# Side-chain swaps in a nanobody against a DUF7660 protein

The surface this nanobody covers combines a run of acidic residues, a cluster of aromatic rings, and helices bearing both hydrophobic and charged side chains. It belongs to a DUF7660 domain-containing protein from Bacteroidaceae. All structures and binding effects described here are model predictions, not experimental findings.

Target sequence: MTMDCISKRIEEISSKKAFLAFLDELNSSFLKNSEEWENRTIDEFLNAMQSWIEDYSSSEFNDIDWGKVDYSLLARILYMGKIYE

Starting nanobody: QVQLVESGGGLVRTGGSLRLSCAASGSTFGLGSMKWYRQAPGLQREWIATISRRGTVRYASSVEGRFTGSRENEETVYLYLNNLEPEDTAVYYCEVFPQFQLETYWGQGTQVTVSS

A model of the two together, with the target as the first chain:
Amino acid sequence: MTMDCISKRIEEISSKKAFLAFLDELNSSFLKNSEEWENRTIDEFLNAMQSWIEDYSSSEFNDIDWGKVDYSLLARILYMGKIYE
Amino acid sequence: QVQLVESGGGLVRTGGSLRLSCAASGSTFGLGSMKWYRQAPGLQREWIATISRRGTVRYASSVEGRFTGSRENEETVYLYLNNLEPEDTAVYYCEVFPQFQLETYWGQGTQVTVSS
């Protein structure tokens, strides 16, 4: 399954069950295709999450209420850990 | 909205070379890495190369040493295919996931056919 399937589903993640399935898919992506990841070490992944949060929240594209964390936002942050540069 | 257009495919003989292009247009603010994939008939789509925003390139082991990626600017990347083999026959696709959007964009692909 391509990465575009994972990204399309992020906005639909609204339950613990859906979030656990997302984590499984994200982990499987690394195990099967880690060469595709922009960030392949723990420190790179964590830095990417932090940098994306800082950049996105201050951008004109910000549509997120950062005072309210839900499963969809958490999944999005984790996904950006994979791809944000 | 981002549109990606691949071009440069064609029919070549074994050992031949091609240059593929991928050009993005539309709302191209915040494009990150641009990626090359290919899909042969009956197989899953295979990652080939990632060309970072700054032009750094990573390759799948199956093509390293034969393929070279480059980036002209934020919207345009190339993939140089050298020493082509029949197993390289596939539709080649470009993908981008803009960093401030939750949408992935793909082109329609360009066919590469390598005859023996």
């Amino acid at each position: 399954m391509t990465m575009d399937c994972i990204s399309k589903r992020i906005e639909e993640i609204s339950s613990k069950k859906a979030f656990l399935a997302f984590l499984d898919e994200l982990n499987s992506s690394f195990l099967k295709n880690s060469e595709e990841w922009e960030n392949r070490t723990i420190d790179e992944f964590l830095n990417a999450m932090q940098s994306w949060i800082e950049d996105y929240s201050s951008s004109e594209f910000n549509d997120i209420d950062w005072g309210k964390v839900d499963y969809s936002l958490l999944a999005r942050i984790l996904y950006m850990g994979k791809i944000y540069e | 909205q981002v549109q990606l257009v691949e071009s440069g495919g064609g029919l070549v003989r074994t050992g031949g070379s091609l240059r593929l292009s991928c050009a993005a247009s539309g709302s191209t603010f915040g494009l990150g890495s641009m990626k090359w994939y290919r899909q042969a008939p009956g197989l899953q789509r295979e990652w080939i190369a990632t060309i970072s925003r700054r032009g750094t390139v990573r390759y799948a082991s199956s093509v390293e040493g034969r393929f070279t990626g480059s980036r002209e600017n934020e919207e345009t990347v190339y993939l140089y295919l050298n020493n082509l083999e029949p197993e390289d026959t596939a539709v080649y696709y470009c993908e981008v996931f803009p960093q401030f959007q939750l949408e992935t964009y793909w082109g329609q692909g360009t066919q590469v056919t390598v005859s023996s």

Residues are numbered sequentially along each chain, without an antibody numbering scheme. At the start, the binder's CDR2 loop and neighbouring framework face the target's acidic stretch, Glu35 to Glu38. CDR1 reaches target Glu85 and Phe61, while CDR3 spreads from the aromatic cluster around target Tyr56 to the helices carrying Ile10 and Met80.

Every swap is in the binder. Each design is built on, and compared with, the best so far, called the reference.

## Thr50Tyr

Thr50Tyr, in CDR2, ranks worse than the starting nanobody. Threonine only grazes target Glu38, and with tyrosine the model finds no reliable pose. The ring may be too bulky here, though there are no contacts to confirm this.

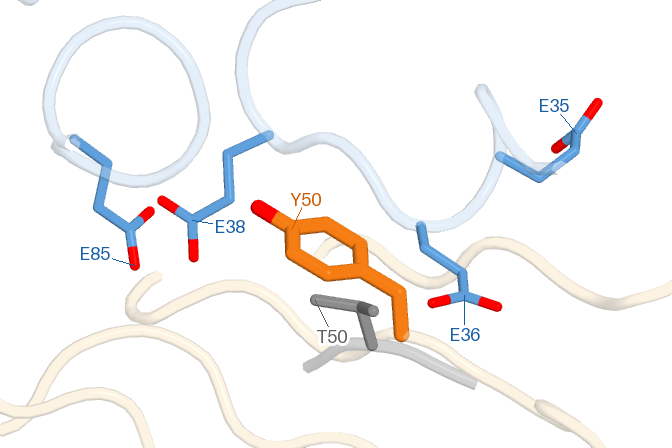
Thr50Tyr near target Glu35, Glu36, Glu38 and Glu85, with the old side chain gray, the new one orange and target residues blue. These views use one predicted model apiece and draw its polar contacts as dashes; the discussion ignores those that don't recur across predictions.

## Thr104His

In CDR3, Thr104His outperforms the reference in silico by a wide margin. Threonine rests against target Asp4. Histidine keeps that contact, adds a backbone hydrogen bond to it, packs against target Ile6 and Tyr79, and hydrogen-bonds to Tyr79. A ring that can both pack and hydrogen-bond probably suits this partly polar spot.

Elsewhere, binder Ser61 gains hydrogen bonds to target Glu35, while binder Ser33, Lys35 and Arg53 give up some of theirs. This design becomes the reference.

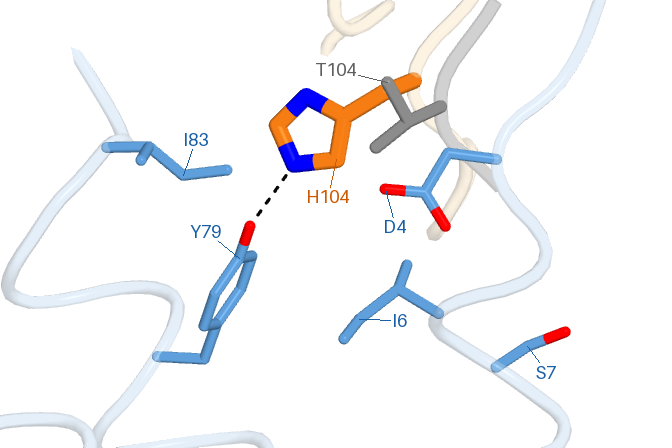
Thr104His with target Asp4, Ile6, Ser7, Tyr79 and Ile83.

## Thr50Asn and Arg58Glu

Together, the CDR2 swaps Thr50Asn and Arg58Glu rank worse. Binder Arg58 hydrogen-bonds to the backbone of target Glu35, Glu36 and Trp37, forms a salt bridge with Glu38, and lies against Arg40 despite their shared charge. Glutamate trades all this for a salt bridge with Arg40, while Asn50, like threonine, makes only glancing contact. Arginine's network seems worth more than relief from the nearby positive charge, although the paired swap leaves that uncertain.

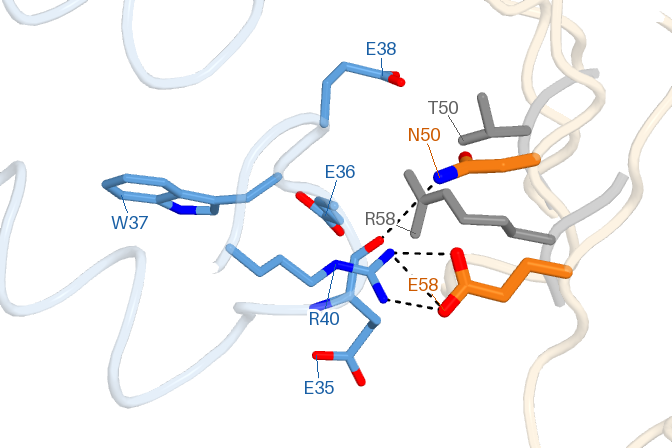
Arg58Glu and Thr50Asn with target Glu35, Glu36, Trp37, Glu38 and Arg40.

## Ser33Lys and Phe100Tyr

The design with Ser33Lys in CDR1 and Phe100Tyr in CDR3 underperforms in silico. Serine hydrogen-bonds to target Glu85; lysine forms a salt bridge there and also reaches target Glu38 and the Ile83 backbone. Tyr100 retains phenylalanine's packing on target Ser59 and Phe61 but loses Tyr56. Binder Phe97 and Leu102 also lose contact with target Tyr79 and Met80, respectively. Lost packing may outweigh the new salt bridge, but neither swap can be singled out.

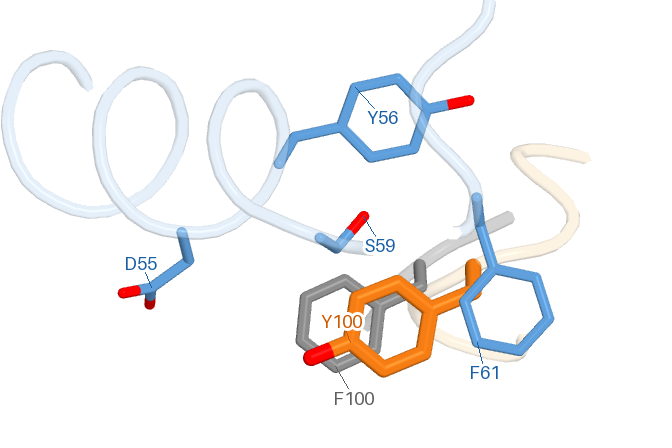
Phe100Tyr with target Asp55, Tyr56, Ser59 and Phe61.

## Arg58Lys and Glu103Lys

Arg58Lys paired with Glu103Lys ranks below the reference. Lys58 remains close to the like charge of target Arg40 but loses arginine's hydrogen bonds and salt bridge, plausibly because an amine cannot span as many partners as a guanidinium group. In CDR3, Glu103 touches target Met3 and Cys5 and hydrogen-bonds to Ile6 and Ser7, whereas Lys103 finds no lasting partner. Either loss could contribute.

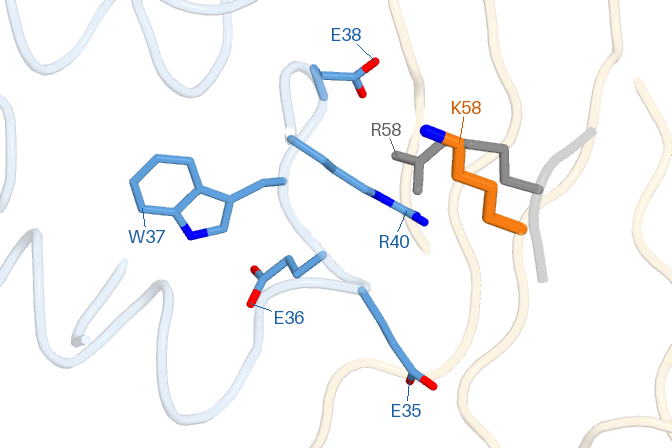
Arg58Lys with target Glu35, Glu36, Trp37, Glu38 and Arg40.

## Ser52Asn and Leu102Phe

Ser52Asn in CDR2 and Leu102Phe in CDR3 together rank better. Binder position 52 only brushes target Glu85 with either side chain. Leu102 sits among target Ile6, Ser7, Ile10, Arg76 and Met80; phenylalanine keeps these neighbours and adds Tyr79, though a backbone hydrogen bond to Ser7 disappears. Fuller packing of this largely hydrophobic patch is the likelier explanation, but the swaps are not separated. Both enter the reference.

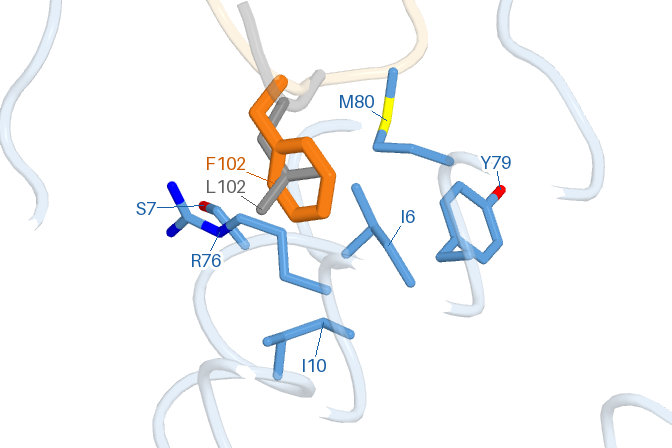
Leu102Phe with target Ile6, Ser7, Ile10, Arg76, Tyr79 and Met80.

## Phe102Ile and Tyr105Arg

With Phe102Ile and Tyr105Arg, both in CDR3, the nanobody ranks far worse. In the reference, Phe102 covers the helical patch and Tyr105 leans on target Thr2. The new design has no dependable pose. Isoleucine's branched shape or arginine's charge could be responsible, and the model cannot show which.

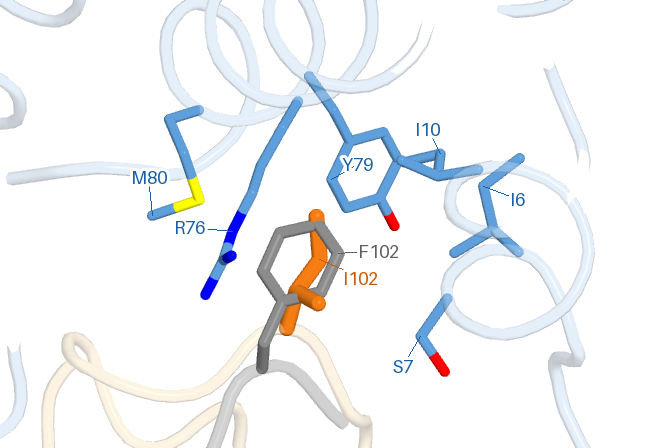
Phe102Ile with target Ile6, Ser7, Ile10, Arg76, Tyr79 and Met80.

## Phe102Asn

Phe102Asn alone underperforms in silico. Of the ring's partners, asparagine retains only target Arg76, and the binder shifts its pose, rearranging contacts along the acidic stretch. A small polar amide apparently cannot replace the ring against target Ile6, Ile10, Tyr79 and Met80.

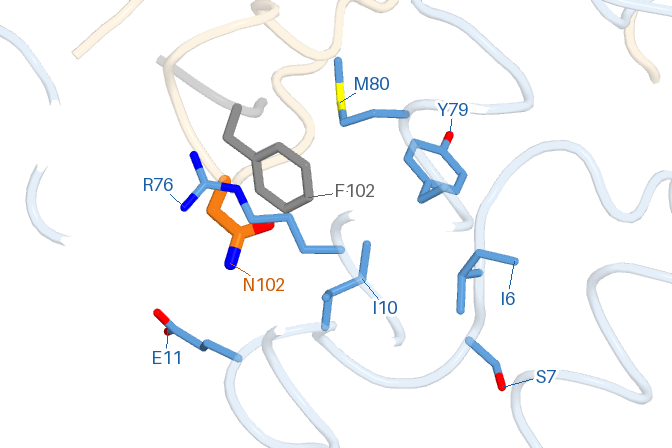
Phe102Asn with target Ile6, Ser7, Ile10, Glu11, Arg76, Tyr79 and Met80.

## Thr50Asp and Arg58Lys

Combining Thr50Asp with Arg58Lys gives a far worse ranking. Aspartate puts a negative charge beside target Glu38, which threonine merely skims. Lys58 hydrogen-bonds to the Glu38 backbone but lacks arginine's wider network and still sits near target Arg40. Binder Ser61 also lets go of target Glu35. Repulsion and lost bonds probably compound each other.

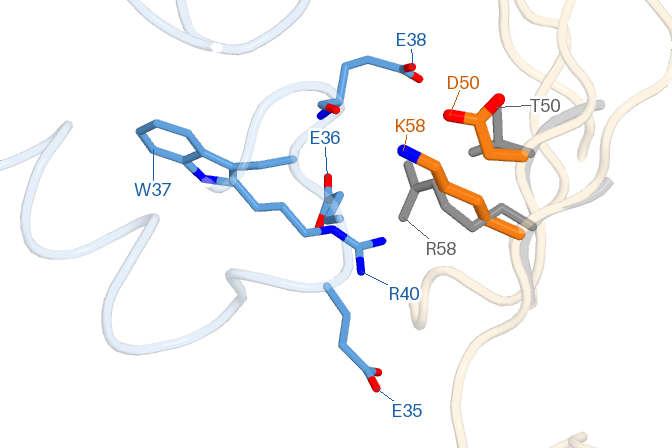
Arg58Lys and Thr50Asp with target Glu35, Glu36, Trp37, Glu38 and Arg40.

## Arg58Ser and Tyr59Leu

Arg58Ser with Tyr59Leu, neighbours in CDR2, ranks worse. Neither new side chain holds a stable contact with the target. Binder Tyr59 has only a marginal contact with target Glu35 to lose, so the likelier cost is that serine is too short to reach arginine's partners.

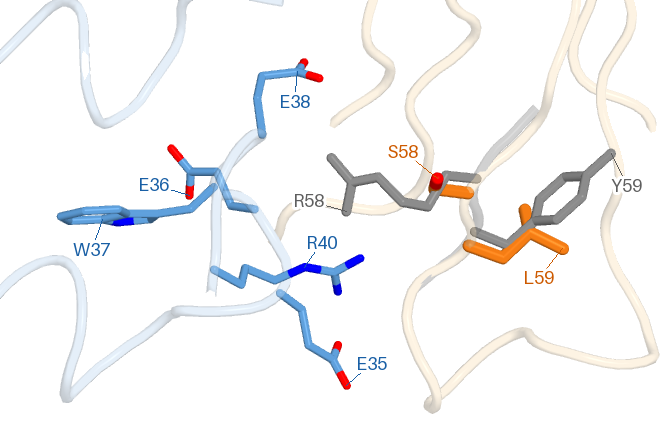
Arg58Ser and Tyr59Leu with target Glu35, Glu36, Trp37, Glu38 and Arg40.

## Arg58Asn and Phe100Asn

The pair Arg58Asn and Phe100Asn underperforms heavily in silico. Asn58 keeps none of arginine's contacts with the acidic stretch. Asn100 still meets target Phe61 but gives up Tyr56 and Ser59, and binder Gln99 releases target Tyr84. Thinning separate parts of the interface at once may explain the size of the drop.

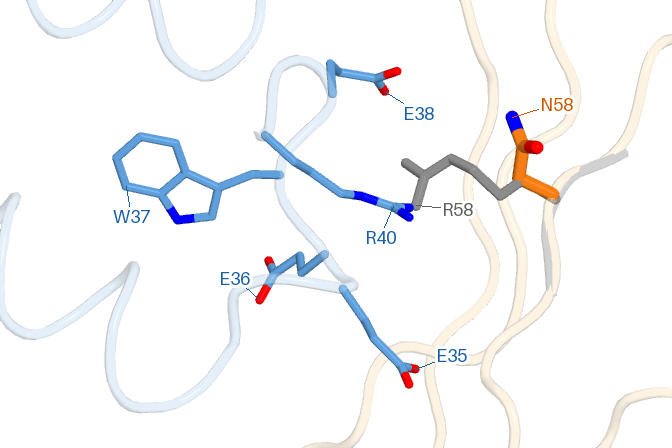
Arg58Asn with target Glu35, Glu36, Trp37, Glu38 and Arg40.

## Phe100Tyr and Glu103Gln

Phe100Tyr with Glu103Gln outperforms the reference in silico. Here tyrosine preserves phenylalanine's packing on target Tyr56, Ser59 and Phe61. Gln103 drops glutamate's hydrogen bonds to target Cys5, Ile6 and Ser7, and only skims Asp4 and Ser7. Binder Phe102 gains a backbone hydrogen bond to Ser7 and packing on target Glu11, while losing Ile6.

These contacts do not clearly explain the gain. Removing a negative charge near target Asp4 might help, but neither swap is tested alone, and Tyr100 ranked worse when paired with Lys33. Both swaps are carried forward.

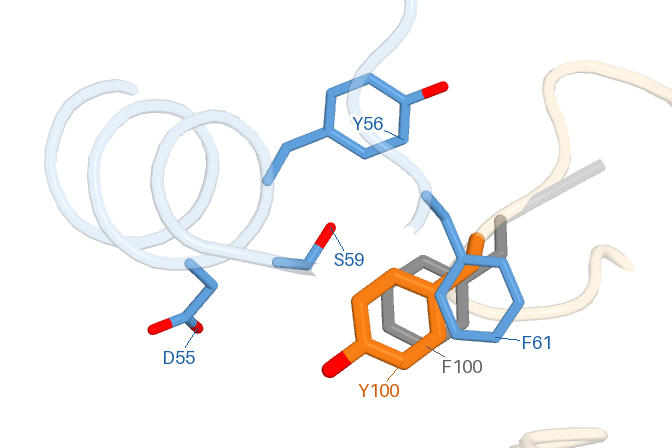
Phe100Tyr with target Asp55, Tyr56, Ser59 and Phe61.

## Tyr59Asn

Tyr59Asn ranks about level with the reference, which stays unchanged. Tyrosine's faint contact with target Glu35 disappears without evident cost, suggesting that this binder side chain contributes little.

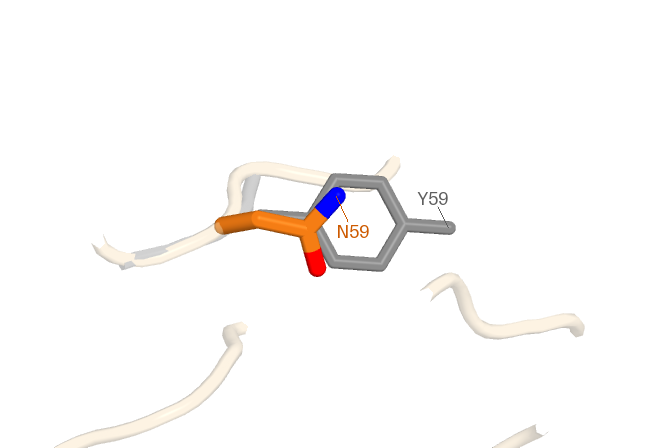
Tyr59Asn, with no target residue close enough to be drawn.

## Tyr59His and Phe102Ser

The design carrying Tyr59His and Phe102Ser ranks far worse. Histidine grazes target Glu35 much as tyrosine does. Ser102 hydrogen-bonds to target Glu11 and stays against Arg76, but abandons Ser7, Ile10, Tyr79 and Met80. Given the tolerance just seen at binder position 59, the missing ring at 102 is the probable cause.

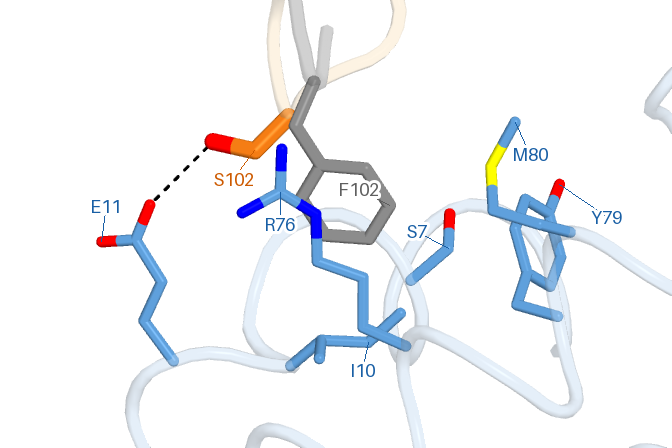
Phe102Ser with target Ser7, Ile10, Glu11, Arg76, Tyr79 and Met80.

## Phe102Thr

On its own, Phe102Thr falls far below the reference in silico. Threonine keeps only target Arg76 from phenylalanine's set of partners, and binder Tyr100 slips off target Tyr56. The ring at 102 may therefore both cover its own patch and help position the rest of CDR3.

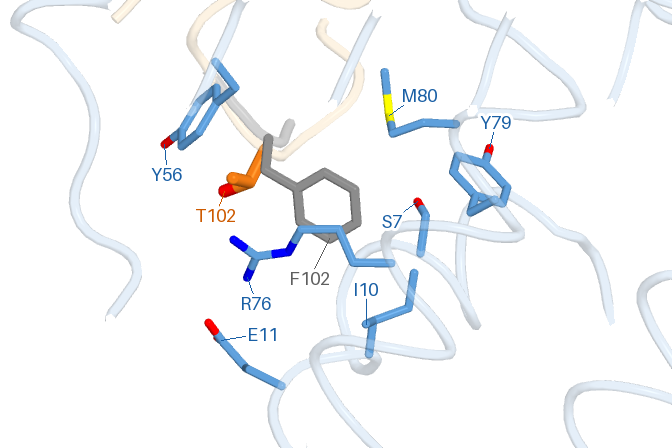
Phe102Thr with target Ser7, Ile10, Glu11, Tyr56, Arg76, Tyr79 and Met80.

## Gln99Ser and His104Thr

Gln99Ser and His104Thr, both in CDR3, rank much worse together. Ser99 loses glutamine's hydrogen bond to target Tyr84 and only brushes the nearby aromatic rings. Thr104 loses histidine's packing and hydrogen bond with target Tyr79, leaving slight contact with Ile6 and Ser7. This agrees with the earlier gain from histidine alone, although the share due to Ser99 is unknown.

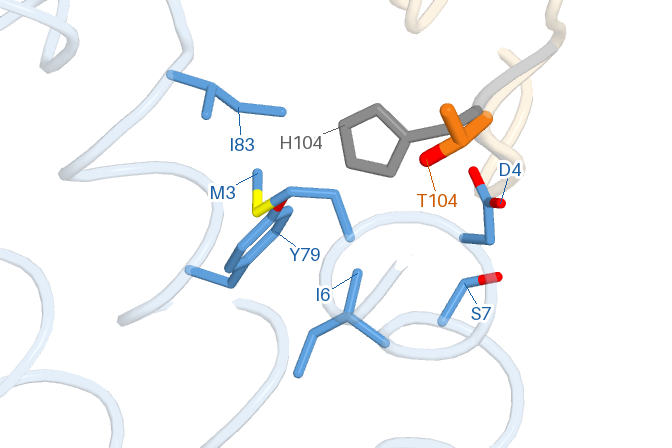
His104Thr with target Met3, Asp4, Ile6, Ser7, Tyr79 and Ile83.

## Phe102Tyr and Tyr105Ile

Phe102Tyr with Tyr105Ile substantially underperforms in silico. Binder position 105 has no persistent target contact before or after. Tyr102 keeps target Arg76 and Met80 but loses Ser7, Ile10, Glu11 and Tyr79. The added hydroxyl may stop the ring from seating as phenylalanine does, though Ile105 could also alter the loop.

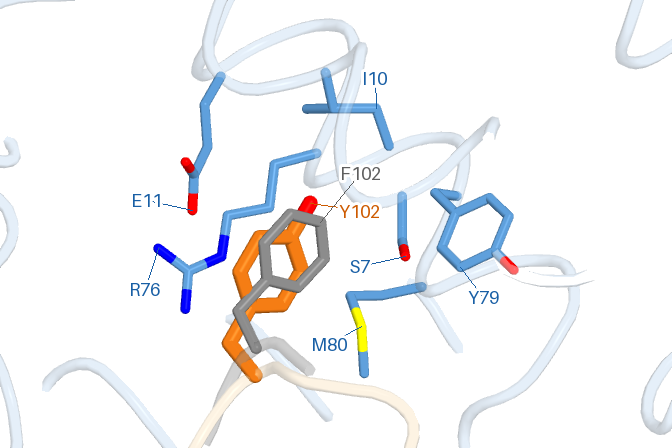
Phe102Tyr with target Ser7, Ile10, Glu11, Arg76, Tyr79 and Met80.

## The final design

The best design carries Ser52Asn, Phe100Tyr, Leu102Phe, Glu103Gln and Thr104His. It ranks far better than the starting nanobody, and its interface is predicted with confidence.

Final sequence: QVQLVESGGGLVRTGGSLRLSCAASGSTFGLGSMKWYRQAPGLQREWIATINRRGTVRYASSVEGRFTGSRENEETVYLYLNNLEPEDTAVYYCEVFPQYQFQHYWGQGTQVTVSS

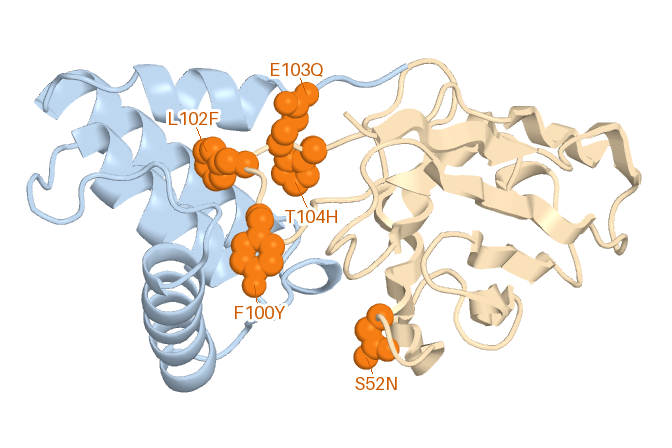
The whole final complex, with the target pale blue, the binder pale orange and side chains that differ from the start as orange spheres.

## What this target wants from a binder

On the target's helical patch around Ile10, Arg76, Tyr79 and Met80, the predictions favor phenylalanine at binder position 102. Leucine also packs there, but small polar residues leave the patch uncovered, and designs with isoleucine or tyrosine fare badly, each alongside a second swap. Histidine at binder position 104, packing and hydrogen-bonding with target Tyr79, is the best-supported individual improvement.

Along the acidic stretch, the predictions favor arginine at binder position 58, despite target Arg40 nearby. Every design replacing it ranks worse, although each carries another swap too. Threonine is worth keeping at binder position 50, where bulk or negative charge appears unwelcome.

An aromatic ring at binder position 100 suits target Tyr56 and Phe61, and Gln99 supplies a hydrogen bond to target Tyr84. Binder Phe29, Tyr37, Trp47 and Phe97 add packing but are never varied, while position 59 appears tolerant. Above all, the predictions argue against trading broad packing or arginine's hydrogen-bond network for an isolated new polar contact.